# Nanobody substitutions against a DUF2007 domain-containing protein

A tyrosine on a β-strand marked the binding site on the target, a DUF2007 domain-containing protein from Bacteroidota. The strand offered backbone groups for hydrogen bonding on either side of it, while nearby helices supplied hydrophobic and charged side chains. All structures and outcomes described here were computed, and none was measured in a laboratory.

Target sequence: MHHKLLYIAATPIEADLIASFLESQSIRTTLEHYQMASVLPVGGDLSIKILVHEAQWERAFELLKTYVQQEKEDN

Starting nanobody: QLQLVESGGGLVQAGGSMRLSCAASGFSDIAFVGWHRQAPGKQRELVAKIGLGVSLYDDSVKGRFTISRDNTKNTVYLQMNSLKVEDTAVYYCAAGVLTDDGGEEYWGQGTQVTVSS

Numbering ran sequentially along each chain, without an antibody scheme. At the start, binder A31 and L98 lay against that tyrosine, target Y7. Binder F32 rested on target E14, L17 and I18, and binder K49 formed a salt bridge with E14. Each step altered the best design so far, the incumbent, and was compared with it.

## Step 1: G103D

The predicted effect of G103D, in CDR3, was strongly negative. The glycine had formed backbone-to-backbone hydrogen bonds with target L6 and I8, whereas the variant could not be placed reliably on the target. Such a close approach to the strand probably left little room for a side chain. The starting design remained the incumbent.

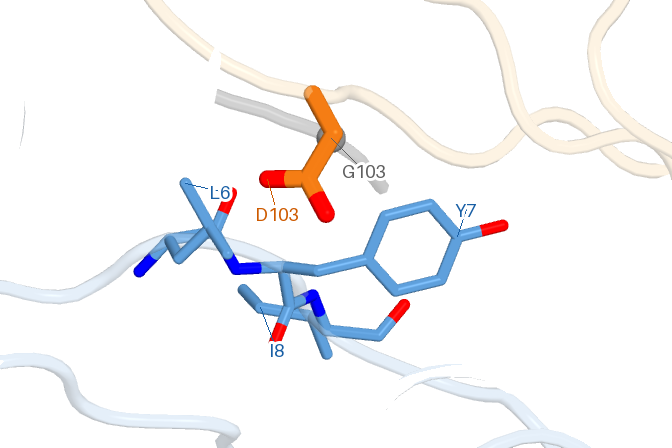
G103D laid onto the earlier pose, with the old residue in gray, the new side chain in orange and target L6, Y7 and I8 in blue. Dashes in these pictures mark polar contacts in a single prediction; a bond that most other predictions lack is treated as absent in the text.

## Step 2: L98I

L98I, in CDR3, had a large negative predicted effect and was dropped. Leucine had nestled among target Y7, F61, L64, K65 and V68; with isoleucine, no dependable binding mode emerged. The two are similar in size and hydrophobicity, so the likely cause was shape, as isoleucine branches closer to the backbone.

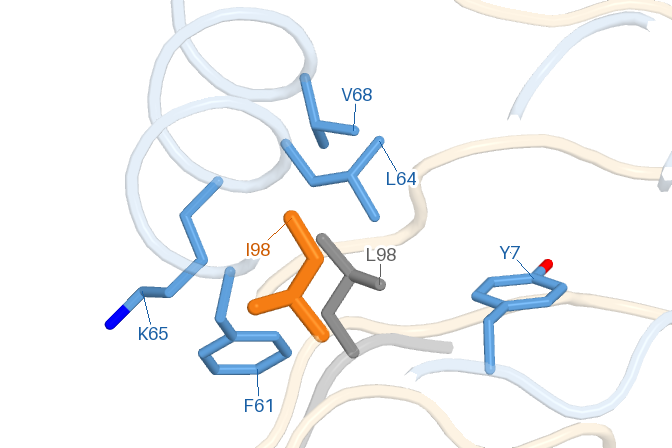
L98I laid onto the earlier pose, among target Y7, F61, L64, K65 and V68.

## Step 3: E105Q

For E105Q, in CDR3, the predicted effect was positive, and the variant became the incumbent. Glutamate had touched target A10 while lying near the like-charged E14. Neutral glutamine kept the A10 contact, leaned on target I8 and hydrogen-bonded to its backbone, which may explain the gain. Binder G96 also acquired a backbone hydrogen bond to target Y7, although binder S28, L98 and G103 lost their links to target K72, F61 and L6, respectively.

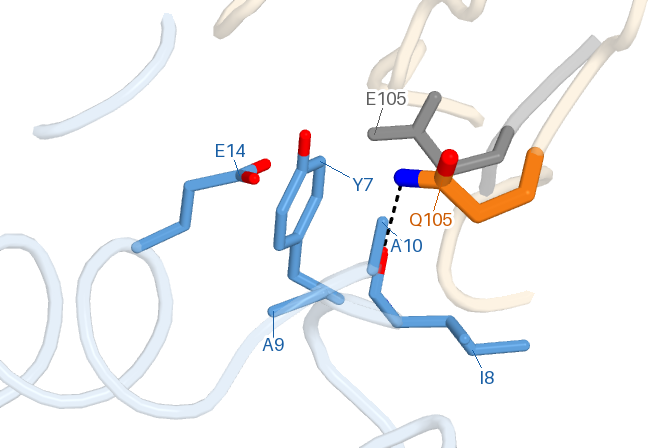
E105Q beside target Y7, I8, A9, A10 and E14.

## Step 4: A31V

The CDR1 substitution A31V gave a positive predicted effect and was carried forward with E105Q. Alanine had met target Y7, and valine reached I18 as well, plausibly filling hydrophobic space between strand and helix. Binder L98 meanwhile regained target F61 and gave up Y7 and V68, and binder D29 lost its hydrogen bond to target Q69.

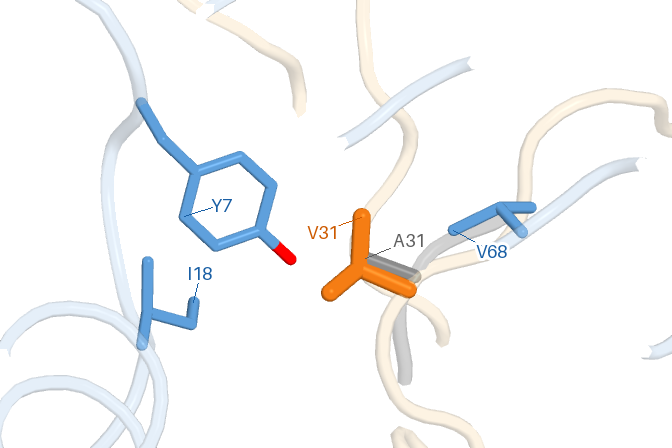
A31V with target Y7, I18 and V68.

## Step 5: G51K

With G51K, in CDR2, the predicted effect was sharply negative, and the incumbent stood. The glycine had only grazed target E71, yet the lysine variant had no trustworthy placement. Glycine may have mattered for the shape of the loop or the space it left, more than for direct contact.

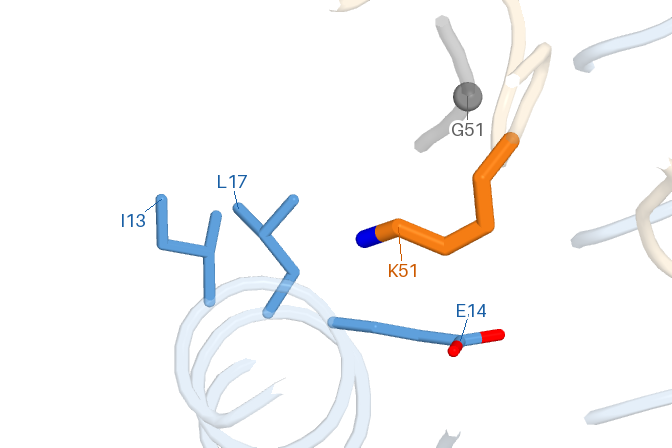
G51K with target I13, E14 and L17.

## Step 6: G96Y/G102A

The CDR3 pair G96Y/G102A was strongly negative in its predicted effect and was not kept. In the incumbent, the backbone of G96 had hydrogen-bonded to target Y7, and that of G102 to the backbone of target I8. The variant's position on the target was uncertain. Added bulk may have disturbed the loop's fit along the strand, but this step could not separate the two substitutions.

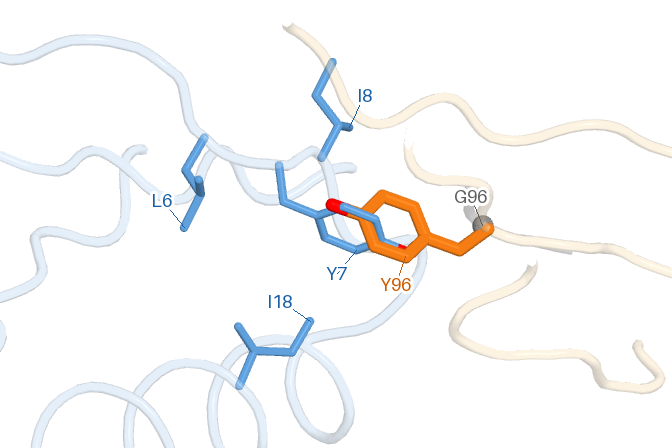
G96Y laid onto the earlier pose, near target L6, Y7, I8 and I18.

## Step 7: G51R/L98Y

G51R/L98Y, spanning CDR2 and CDR3, produced a large negative predicted effect, leaving the incumbent in place. G51 had skimmed target E71, and L98 had sat against target F61, L64 and K65. No reliable complex was obtained with the larger residues. Arginine could have distorted CDR2 or tyrosine could have overfilled the leucine's site, and neither could be blamed alone.

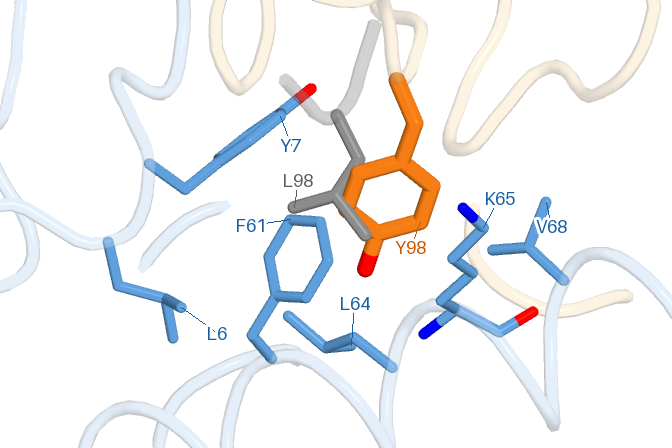
L98Y laid onto the earlier pose, among target L6, Y7, F61, L64, K65 and V68.

## Step 8: G96W

The predicted effect of G96W, in CDR3, was heavily negative, so glycine stayed. Its backbone had bonded to target Y7, but the tryptophan variant lacked a credible docked arrangement. As a single substitution, this supported the inference that position 96 had no room for a large aromatic ring.

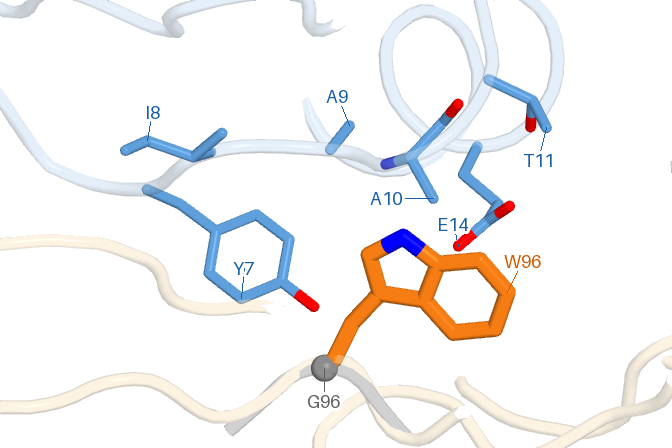
G96W laid onto the earlier pose, beside target Y7 through T11 and E14.

## Step 9: G51Y

G51Y, in CDR2, had a strongly negative predicted effect and was discarded. The glycine's marginal contact with target E71 gave way to an interface too uncertain to interpret. Because lysine and tyrosine fared alike despite their different chemistry, bulk or lost backbone freedom seemed a likelier cause than charge.

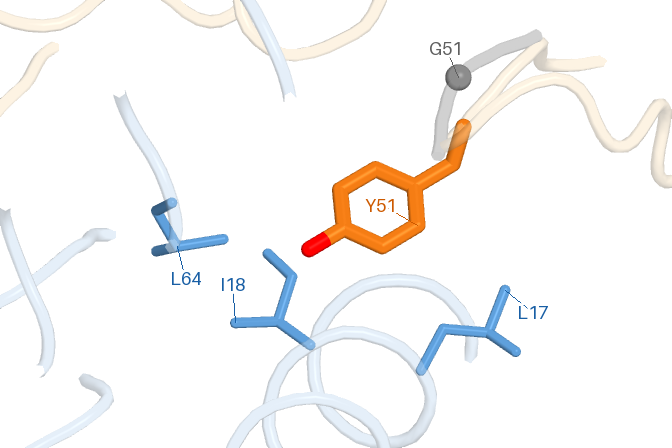
G51Y laid onto the earlier pose, near target L17, I18 and L64.

## Step 10: L56T

For L56T, in CDR2, the predicted effect was about neutral, and the incumbent was retained. Leucine had covered target I13 and L17, while the shorter threonine reached only I13. Binder L52 and V54 picked up L17, perhaps compensating. Elsewhere, binder Q43 met target V42, and binder G96 lost its bond to target Y7.

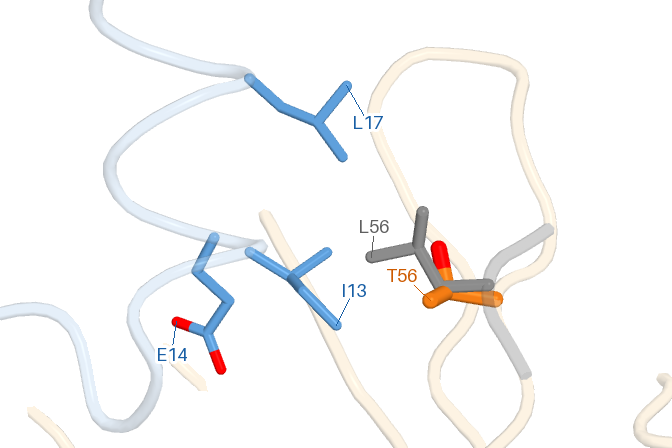
L56T against target I13, E14 and L17.

## Step 11: Q105E

Q105E restored the starting CDR3 residue, with a positive predicted effect. The new incumbent thus differed from the start only by A31V. Glutamate kept the contact with target A10, gave up the hydrogen bond to the I8 backbone and again lay near E14. Binder D29 regained its bond to target Q69, and binder Q38 and L52 met target V42 and L17, respectively. Binder L46 parted from target T11, and binder G96 lost its bond to Y7.

The local contacts did not explain this result. Opposite substitutions were favored before and after A31V, suggesting that position 105 had no fixed preference between the two residues.

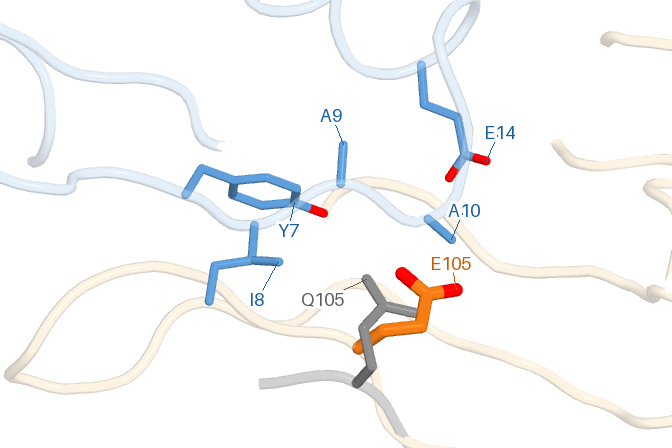
Q105E beside target Y7, I8, A9, A10 and E14.

## Step 12: G103N

G103N, in CDR3, brought a large negative predicted effect and was set aside. Asparagine touched target Y7 and I8 and hydrogen-bonded to the I8 backbone, but the glycine's main-chain pairing with L6 and I8 was not preserved. Binder V31, Q38 and E105 also lost target I18, V42 and A10, respectively, while binder V54 gained L17. The new contacts apparently could not replace a close backbone fit.

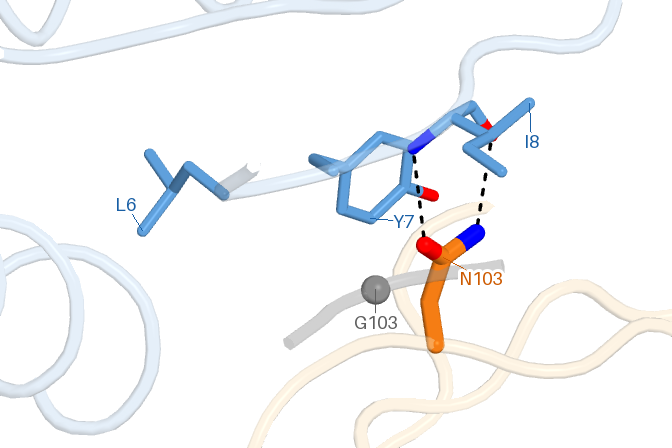
G103N beside target L6, Y7 and I8.

## Step 13: L52M/S55T

Together, the CDR2 substitutions L52M/S55T had a positive predicted effect, and both joined A31V in the incumbent. Leucine had contacted target L17, I18 and Y67, with a backbone hydrogen bond to E71. Methionine kept I18 and Y67 and exchanged the others for F21 and L64. In the framework, binder Q43 met target G43 as binder Q38 left target V42.

The flexible, unbranched methionine may have fitted better among these helical residues. Neither serine nor threonine at binder position 55 touched the target consistently, but the gain could be assigned only to the pair.

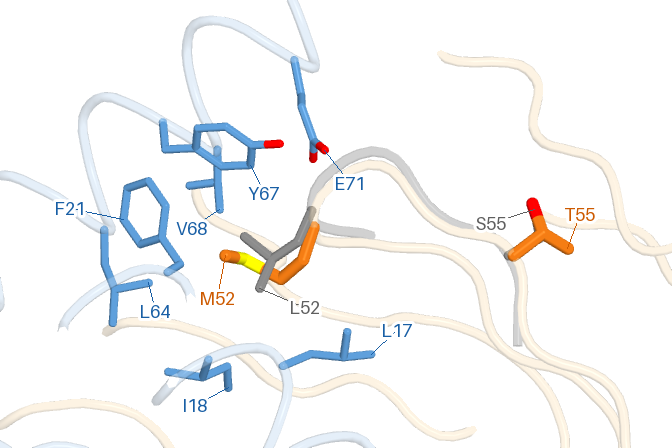
L52M/S55T with target L17, I18, F21, L64, Y67, V68 and E71.

## Step 14: G102V

The predicted effect of G102V, in CDR3, was negligible, and it was not adopted. In this incumbent the glycine only brushed target L6, W57 and F61, whereas valine settled against L5 and L6. The position evidently had room for a side chain, although the added contact brought no clear benefit.

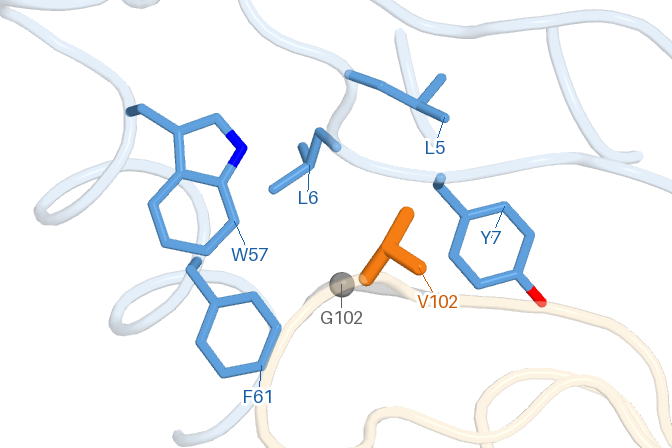
G102V near target L5, L6, Y7, W57 and F61.

## Step 15: I30P

I30P, in CDR1, was essentially neutral in its predicted effect, so the incumbent held. Both residues made only glancing contact with target V68, which may explain the tolerance. Neighboring binder D29 traded its contact with target K65 and hydrogen bond to Q69 for packing against Q69 and a salt bridge with K72. Binder V31 also reached target L64.

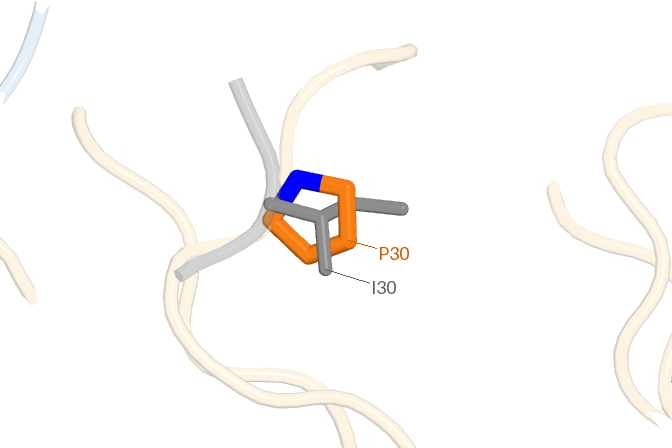
I30P, with no target residue close enough to be drawn.

## Step 16: G103F

With G103F, in CDR3, the predicted effect was strongly negative, and glycine was retained. The ring lay against target Y7 and I8, but the backbone hydrogen bonds to L6 and I8 disappeared. Binder F32, K49 and L98 also lost packing against target L17, E14 and Y7, respectively. Despite new contacts from binder D29 and V31, the bulk seemed to unsettle the wider interface.

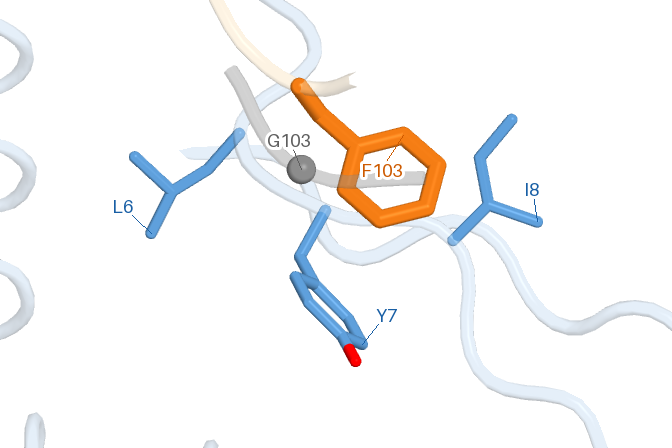
G103F beside target L6, Y7 and I8.

## Step 17: G103A

G103A added a methyl group in CDR3, and its predicted effect was large and negative. Alanine touched target Y7 but lacked the backbone bonds to L6 and I8. Binder E105 moved away from target A10 and E14, while binder L46 met target T11. Even this small side chain appeared incompatible with the strand pairing, and the incumbent was unchanged.

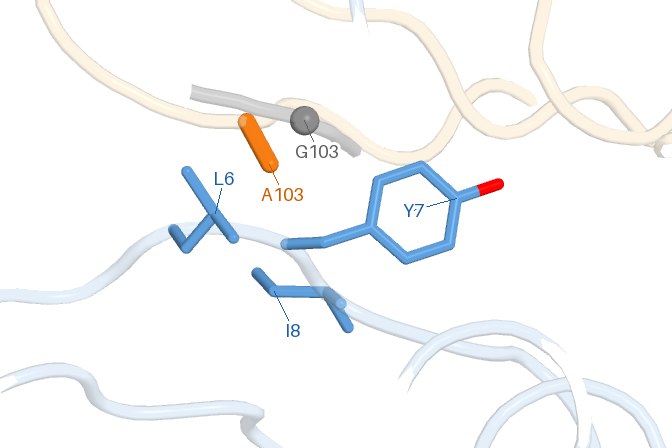
G103A beside target L6, Y7 and I8.

## Step 18: L56F

The CDR2 substitution L56F had no appreciable predicted effect and was not carried forward. Phenylalanine kept leucine's contacts with target I13 and L17 and added E14, while binder V54 also reached L17. With threonine likewise tolerated, this helical surface seemed undemanding about side-chain size.

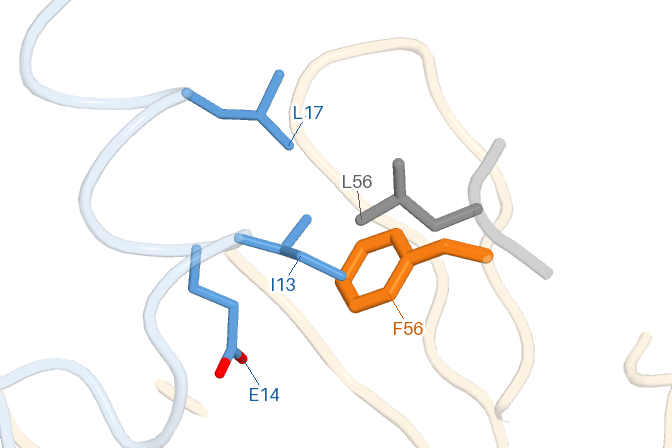
L56F against target I13, E14 and L17.

## Step 19: M52Y

For M52Y, in CDR2, the predicted effect was strongly negative, and methionine remained. It had lodged among target I18, F21, L64 and Y67, whereas the tyrosine variant could not be positioned with any certainty. A rigid ring with a polar tip probably fitted poorly where leucine and methionine had both been accommodated.

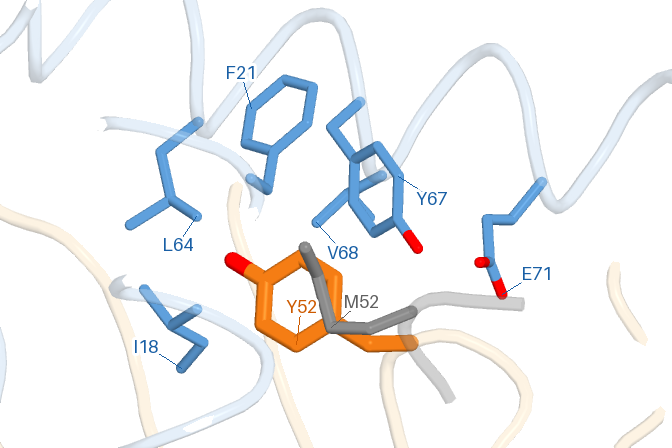
M52Y laid onto the earlier pose, among target I18, F21, L64, Y67, V68 and E71.

## A31V/L52M/S55T and the preferences of the site

The best design overall was A31V/L52M/S55T. Relative to the start, the combined predicted effect was strongly positive, and the interface was modelled with confidence.

Final sequence: QLQLVESGGGLVQAGGSMRLSCAASGFSDIVFVGWHRQAPGKQRELVAKIGMGVTLYDDSVKGRFTISRDNTKNTVYLQMNSLKVEDTAVYYCAAGVLTDDGGEEYWGQGTQVTVSS

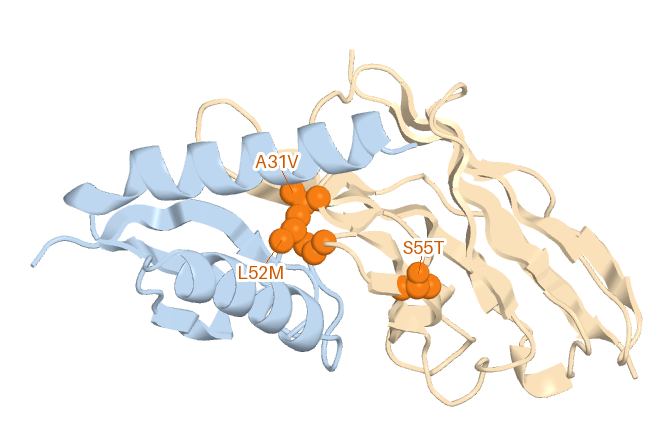
The whole final complex, with the target in pale blue, the binder in pale orange and the side chains that differ from the start as orange spheres.

The predictions favored a binder that fitted hydrophobic side chains to the target's helices and laid its own backbone along the strand. Leucine at binder position 98 suited target Y7, F61, L64 and K65. Valine was preferred to alanine at 31, bridging target Y7, I18 and V68. Methionine at 52, favored in combination with T55, reached target I18, F21, L64 and Y67. Around these, binder F32 covered target E14, L17 and I18, and binder K49, D29 and G53 made polar links to target E14, Q69 and E71, respectively, although these positions were never varied.

Binder positions 30, 56 and 102 tolerated the alternatives tried, and 105 showed no consistent preference between glutamate and glutamine. The predictions favored glycine at 103, paired with target L6 and I8, over every replacement examined. They also favored keeping glycine at 51 and 96 rather than adding large side chains, and avoiding isoleucine at 98 and tyrosine at 52.